The target was a FabA-like domain protein from Desulfovibrio, and the binder was a 122-residue nanobody.

Target sequence: MMPPLEAVLRFPGHASLLADHFPGAPRVPGSCLLEAMRRAVEEAFPSRRVCAVRRARFRHFVLPDSDLLCRMEPGDRGDALPSEVRCRLLHGDACLAEAVFSLE

Starting nanobody: DVQLVESGGGLVQPGGSLRLSCAASGFTSSIKSMGWFRQAPGKEREFIGAITLSSGIIFYAVSEKGRFTISRDNSKNTLYLQMNSLRPEDTAVYYCAANDKSRVSAGGYNYWGQGTLVTVSS

In silico complex, binder last:
């Protein structure tokens, strides 16, 4: 039986090219958020691979050095081999981003 | 071979806190993930959370989020479970487990400690 899971994600505050003019105020690109969520899903369900991103939504800027929760919600009844996983990237009560991954 | 030894269990009053430790020894380079489970009398063993050693990502069962915190000391091959706001239903034997594959939510943990008893009672 597989309970719903949350992964703790943190994005280091290392300067990117975009942070050079306002040190300490960079934001994490949406592609980095999506990749981190994909990796967490594959580590949580290691017999499966992400084969597609069905949708992605980026609701708020994500600042580096925050502890964020990636809540992973697999298909109904916690099937042993879910075909989709919904991820929500959370900070407190706020949902900063979400994605739905297809697994094969 | 890998050996896991839990410590830090004991009797604690409701609302109290306890920190469990799991020391890993032997061929620890083969360990890819470590986790905590518990088993209350008459119940099935329950997953609490785990860490993958390669990425350092910590996973929790959603039902346990907020009261329990997992951390690791790489220099000592030691996994910790900080338990706060303890309740009588947290009474159980707590087990440390390790896997030679990066798995956190699936079965198949290869190595298990003997467990440490936590009793929450007034």
């Amino acid at each position: 039986m597989m309970p719903p899971l949350e992964a703790v994600l943190r994005f280091p505050g290392h300067a990117s090219l975009l942070a050079d003019h306002f040190p300490g105020a960079p934001r994490v690109p949406g592609s980095c958020l999506l990749e981190a969520m994909r990796r967490a899903v594959e580590e949580a369900f290691p017999s499966r691979r992400v084969c597609a991103v069905r949708r992605a939504r980026f609701r708020h800027f994500v600042l580096p050095d925050s502890d964020l929760l990636c809540r992973m919600e697999p298909g109904d009844r916690g099937d042993a081999l879910p075909s989709e996983v919904r991820c929500r990237l959370l900070h407190g009560d706020a949902c900063l981003a979400e994605a739905v991954f297809s697994l094969e | 071979d890998v050996q896991l030894v839990e410590s830090g269990g004991g009797l604690v009053q409701p609302g109290g806190s306890l920190r469990l430790s799991c020391a890993a020894s032997g061929f620890t380079s083969s360990i890819k993930s470590m986790g905590w489970f518990r088993q209350a009398p008459g119940k099935e063993r329950e997953f609490i959370g785990a860490i993958t050693l390669s990425s350092g990502i910590i996973f929790y069962a959603v039902s346990e989020k907020g009261r329990f915190t997992i951390s690791r000391d790489n220099s000592k091959n030691t996994l910790y479970l900080q338990m706060n706001s303890l309740r009588p239903e947290d009474t159980a034997v707590y087990y440390c487990a390790a896997n030679d594959k990066s798995r956190v939510s699936a079965g198949g943990y290869n190595y298990w400690g003997q467990g440490t008893l936590v009793t929450v009672s007034s």

The site comprised the target's N-terminal loop (M1 to P4), the following strand (L5 to L9), a helix bearing R39, A40, E43 and A44, and the loop from F45 to S47, with R71, M72, A80 and L81 nearby. Numbering is sequential along each chain, with no antibody scheme. Nothing was measured in a lab: structures and outcomes alike were computed.

The first step applied S55H/I58L/F59N to the starting nanobody, our initial template. In CDR2, S55 had hydrogen-bonded to target E43, I58 had paired backbones with target V8, and F59 had rested against target A7, A40, E43, A44 and M72. I called this a heavy loser for predicted binding. The variant could not be placed reliably. Losing the broad aromatic contact was a plausible cause, though the mutations were not separated.

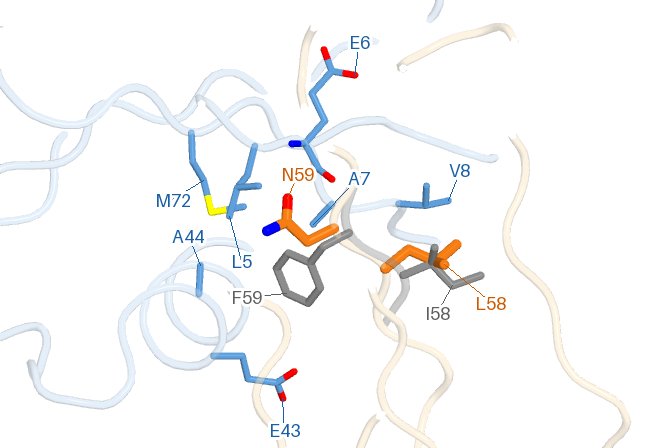
F59N and I58L near target L5 to V8, E43, A44 and M72, with the variant laid onto the earlier pose (old side chains gray, new ones orange, target residues blue). Only one of the repeated predictions is pictured each time, with dashes for its possible hydrogen bonds; the text follows the consensus of the predictions, so the two can differ.

I57H/F59Y/S105M changed the same ring, along with I57, which touched target L9, and CDR3's S105, which touched target M2. Introduced together, they severely impaired predicted binding. Again no dependable pose emerged, so there were no new contacts to explain the loss.

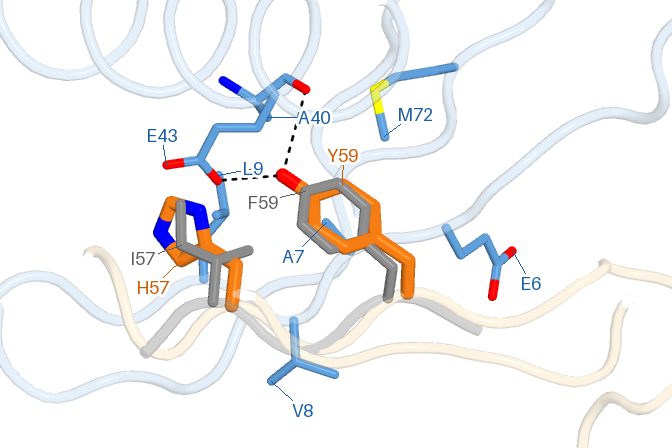
F59Y and I57H beside target E6 to L9, A40, E43 and M72.

F59H/V104A/S105R replaced the ring and the CDR3 residues lying against target A44 and M2. Assessed computationally, this binder fell far short of the template, and its placement was uncertain. All three variants had made position 59 more polar, which probably suited its largely nonpolar surroundings poorly.

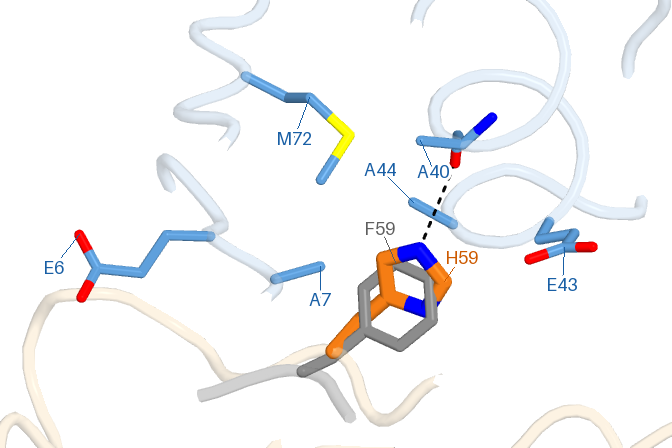
F59H among target A7, A40, E43, A44 and M72.

I57R/R103K/V104I altered residues that touched target L9, P46 and A44, respectively. With these mutations, predicted affinity rose, and the variant became the template. R57 lay along target A7, L9 and A40 and formed a salt bridge with E43. I104 still met target A44, K103 had no steady partner, and I58 now also leaned on target V8. Arginine, a hydrocarbon stem with a positive tip, seemed well matched to a greasy patch ending in a carboxylate, but its contribution was not isolated.

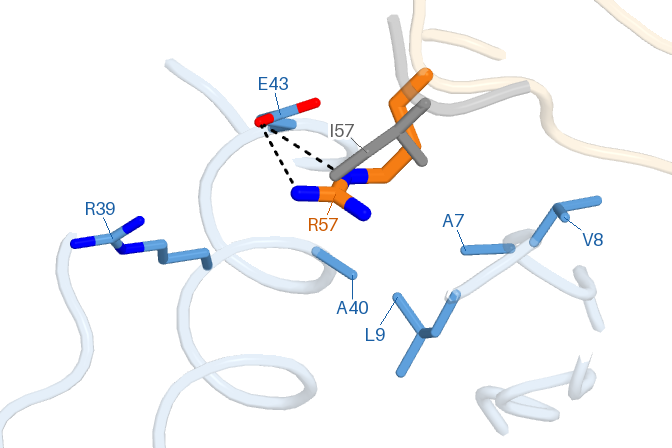
I57R beside target A7 to L9, R39, A40 and E43.

R57N/S102Y/S105R replaced that arginine and the serines grazing target P46 and M2. In the modelled complex, the variant bound far less favorably than the template. N57 kept only a hydrogen bond to target E43, Y102 made little contact, and framework V62 lost target R71. R105 reached target M2, L5 and the A44 backbone, apparently too little compensation.

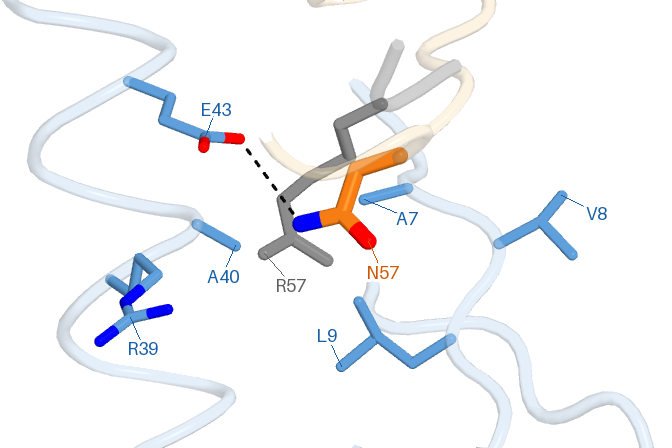
R57N near target A7, L9, A40 and E43.

I58W/K103E changed the residue paired with target V8 and a lysine with no steady contact. I counted it a loser for predicted binding. W58 kept the same interactions with V8, and E103 gained target P46, so the contacts did not explain the decline.

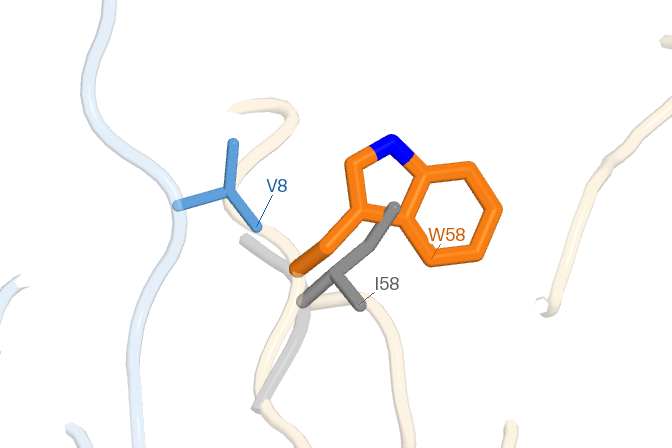
I58W next to target V8.

R57H/S102T/I104M altered the salt bridge to target E43, a glancing contact with P46 and the contact with A44. In this binder, the mutations greatly weakened predicted binding. H57 hydrogen-bonded to E43, but T102 and M104 held nothing steadily. The pose shifted, bringing framework F47 onto target M2 and P3 while I58 and Y60 left target V8. Disturbing that strand pairing probably contributed.

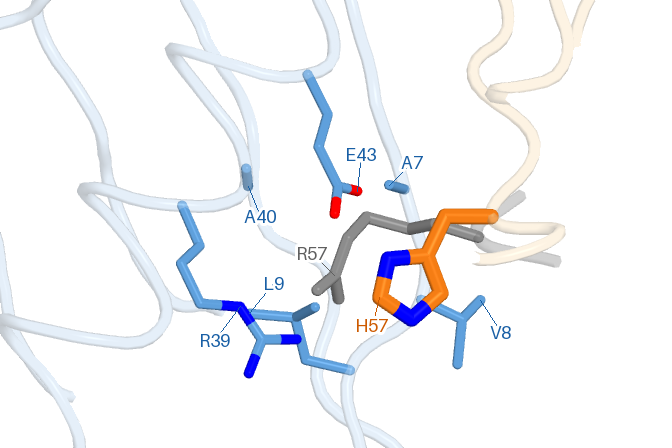
R57H with target A7 to L9, A40 and E43.

R57W/I58W/F59Y changed consecutive CDR2 residues spanning the target's A7 to L9 strand and the helix around E43. On computational assessment, the binder badly underperformed the template. W57 covered target L9, A36, R39 and A40, W58 kept only its backbone bond, and Y59 hydrogen-bonded to E43. Despite gains elsewhere, including a salt bridge from binder K65 to target E6, the added bulk or the hydroxyl may have fitted poorly.

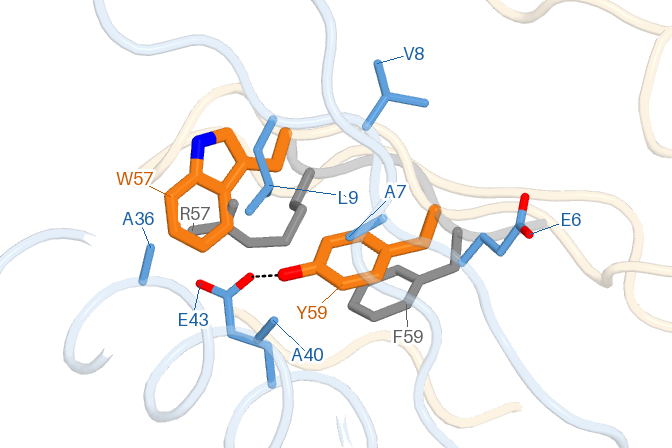
R57W and F59Y near target A7, L9, A36, A40 and E43.

T52V changed a single CDR2 residue that by then only brushed target E43. Predicted affinity went up, and this became the template. V52 sat more fully against E43. Valine has threonine's shape with a methyl in place of the hydroxyl, so closer packing against the glutamate's carbon stem was the likely benefit.

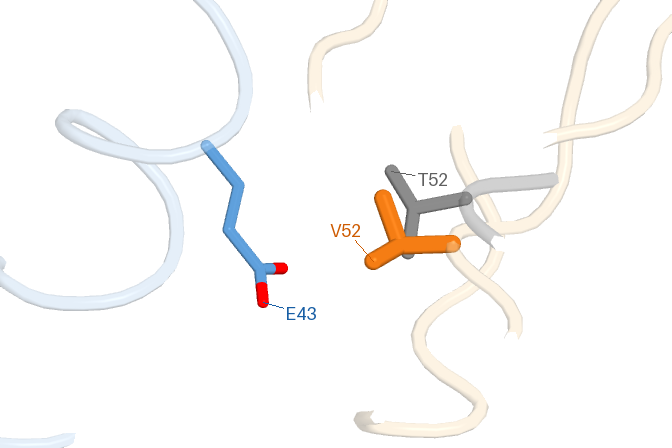
T52V beside target E43.

N99G/S105W changed two CDR3 residues, the first without a steady partner and the second skimming target M2. The variant was modelled to bind more favorably and became the template. W105 nestled among target M2, P3, L5 and F45, and I104 gained a backbone hydrogen bond to target A44, although K103 lost target P46. Filling that hydrophobic patch with an indole was the obvious explanation, but G99, still without a contact, may have helped the loop settle.

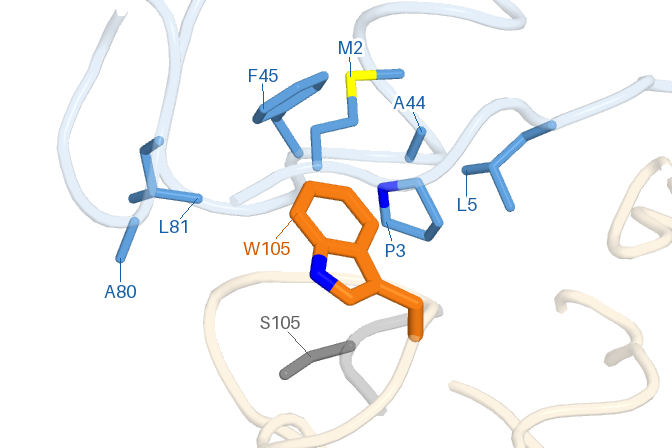
S105W among target M2, P3, L5, A44 and F45.

K101Q/W105Y replaced that tryptophan and a lysine at the edge of target P46. I judged it a loser for predicted binding. Q101 had no steady contact, Y105 kept target M2, P3 and L5 but missed F45, and I104 lost its backbone bond. The smaller ring seemed unable to span the patch.

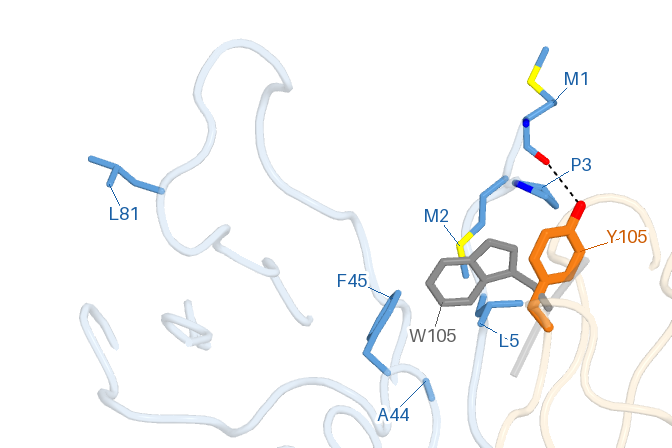
W105Y near target M2, P3, L5 and F45.

V52T/S55D/K101H changed two residues touching target E43 and the lysine near target P46. Together they had essentially no effect on predicted binding, and the template was kept. T52 hydrogen-bonded to E43, while H101 bonded to its backbone and touched P46. D55 formed a salt bridge with target R39 but sat close to the like charge of E43, so gains and costs may have cancelled.

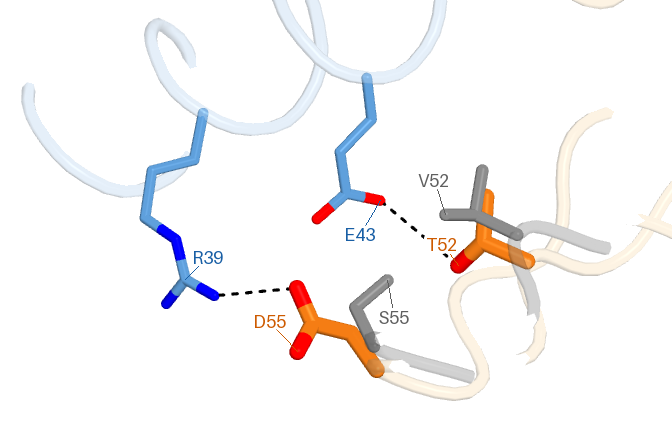
S55D and V52T with target R39 and E43.

V52L/S55Y/R57G replaced three side chains gathered around target E43. As computed, this binder performed far below the template. It adopted a different pose, with L52 out of steady contact, Y55 against target E35 and R39, and G57 just grazing target L9 to F11. Dismantling the cluster probably left CDR2 without its hold on the helix.

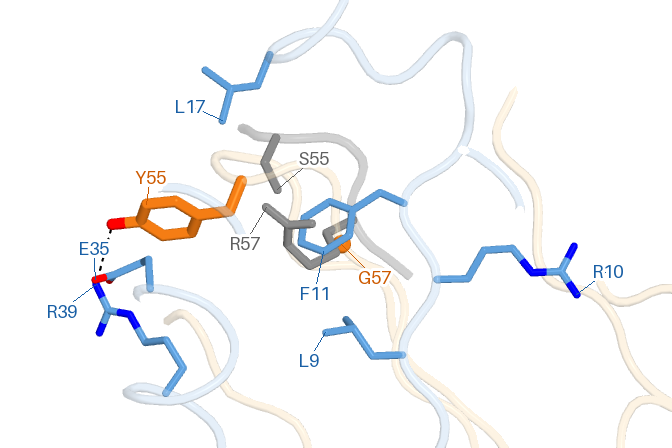
R57G and S55Y near target L9 to F11, E35 and R39, with the old binder laid onto the new pose.

R57T/K103R changed the arginine on target L9, A40 and E43 and a lysine now resting on target L81. Predicted affinity stayed about where it was, and the template was retained. T57 hydrogen-bonded to E43, R103 kept L81, and K101 settled onto target P46. The salt bridge therefore looked dispensable in this background, perhaps because the new contacts compensated.

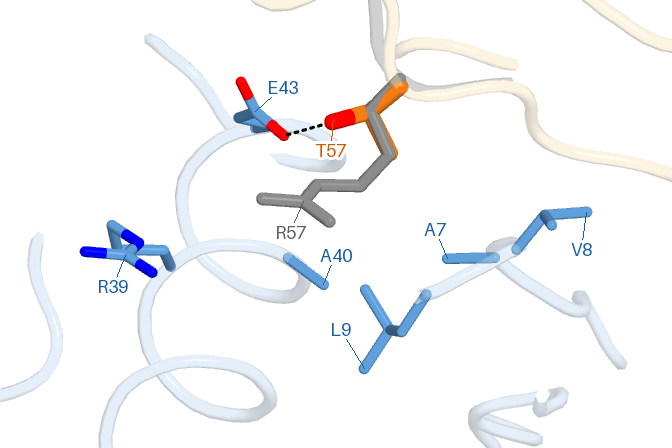
R57T beside target A7 to L9, A40 and E43.

V52N/R57V/W105F altered two partners of target E43 and the indole reaching target F45. In the model, this variant bound much less favorably than the template. N52 hydrogen-bonded to E43, V57 made only glancing contacts, F105 missed F45, and I104 left target A44 altogether. Both loops had probably loosened at once.

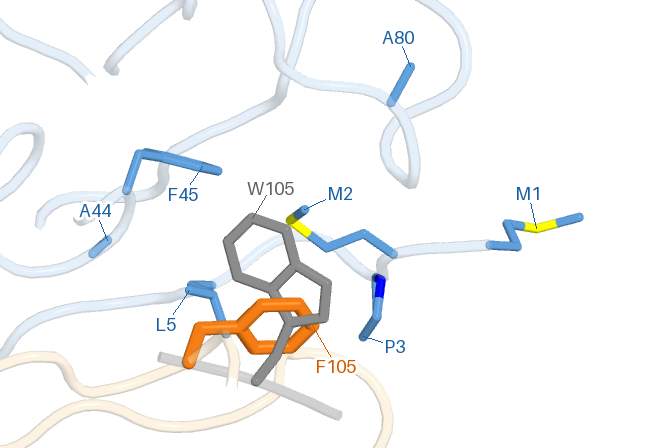
W105F among target M2, P3, L5, A44 and F45.

K101L/S102W/W105Y changed that indole and two residues skirting the target's A44 to S47 stretch. I called it a loser for predicted binding, by a wide margin. L101 touched target A44, W102 reached target M2, F45 and L81, and Y105 hydrogen-bonded to the target's P3 backbone. However, V62 and I104 lost their backbone bonds to target P4 and A44, suggesting that the new packing displaced more useful interactions.

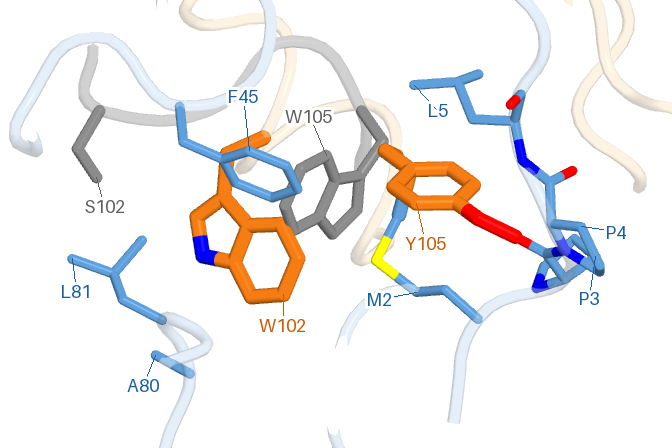
W105Y and S102W near target M2 to L5, F45 and L81.

The best design carried T52V/I57R/N99G/R103K/V104I/S105W. Its predicted binding was far better than the start's, and its interface was modelled with confidence.

Final nanobody: DVQLVESGGGLVQPGGSLRLSCAASGFTSSIKSMGWFRQAPGKEREFIGAIVLSSGRIFYAVSEKGRFTISRDNSKNTLYLQMNSLRPEDTAVYYCAAGDKSKIWAGGYNYWGQGTLVTVSS

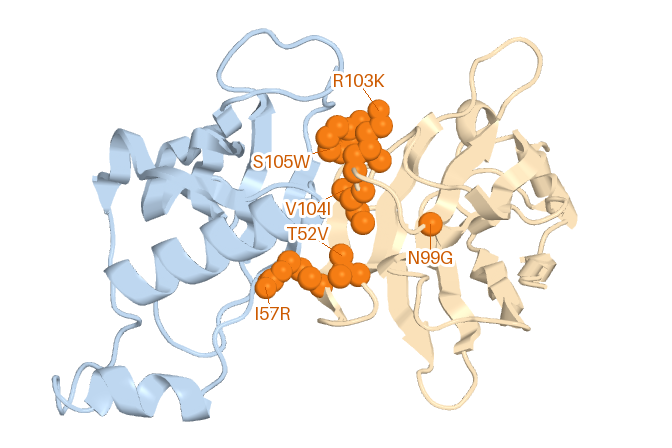
The final complex, with the target pale blue, the binder pale orange and side chains differing from the start shown as orange spheres.

The predictions favored a binder that paired its backbone, at I58, Y60 and V62, with target V8, E6 and P4, while F47 rested on target L5. They favored phenylalanine at 59, between the target's strand and helix; every variant with a more polar residue there did far worse, though always alongside other mutations. Around target E43, the preferred set was a compact valine at 52, a small hydrogen-bonding residue at 55 and arginine at 57, with threonine tolerated at 52 or 57 in particular combinations. In CDR3, they favored isoleucine at 104 against target A44 and tryptophan at 105, large enough to cover target M2, P3, L5 and F45. The changes to avoid, by these predictions, were smaller rings at 105, tryptophan at 58, wholesale replacement of the side chains around E43, and new contacts bought at the cost of backbone hydrogen bonds.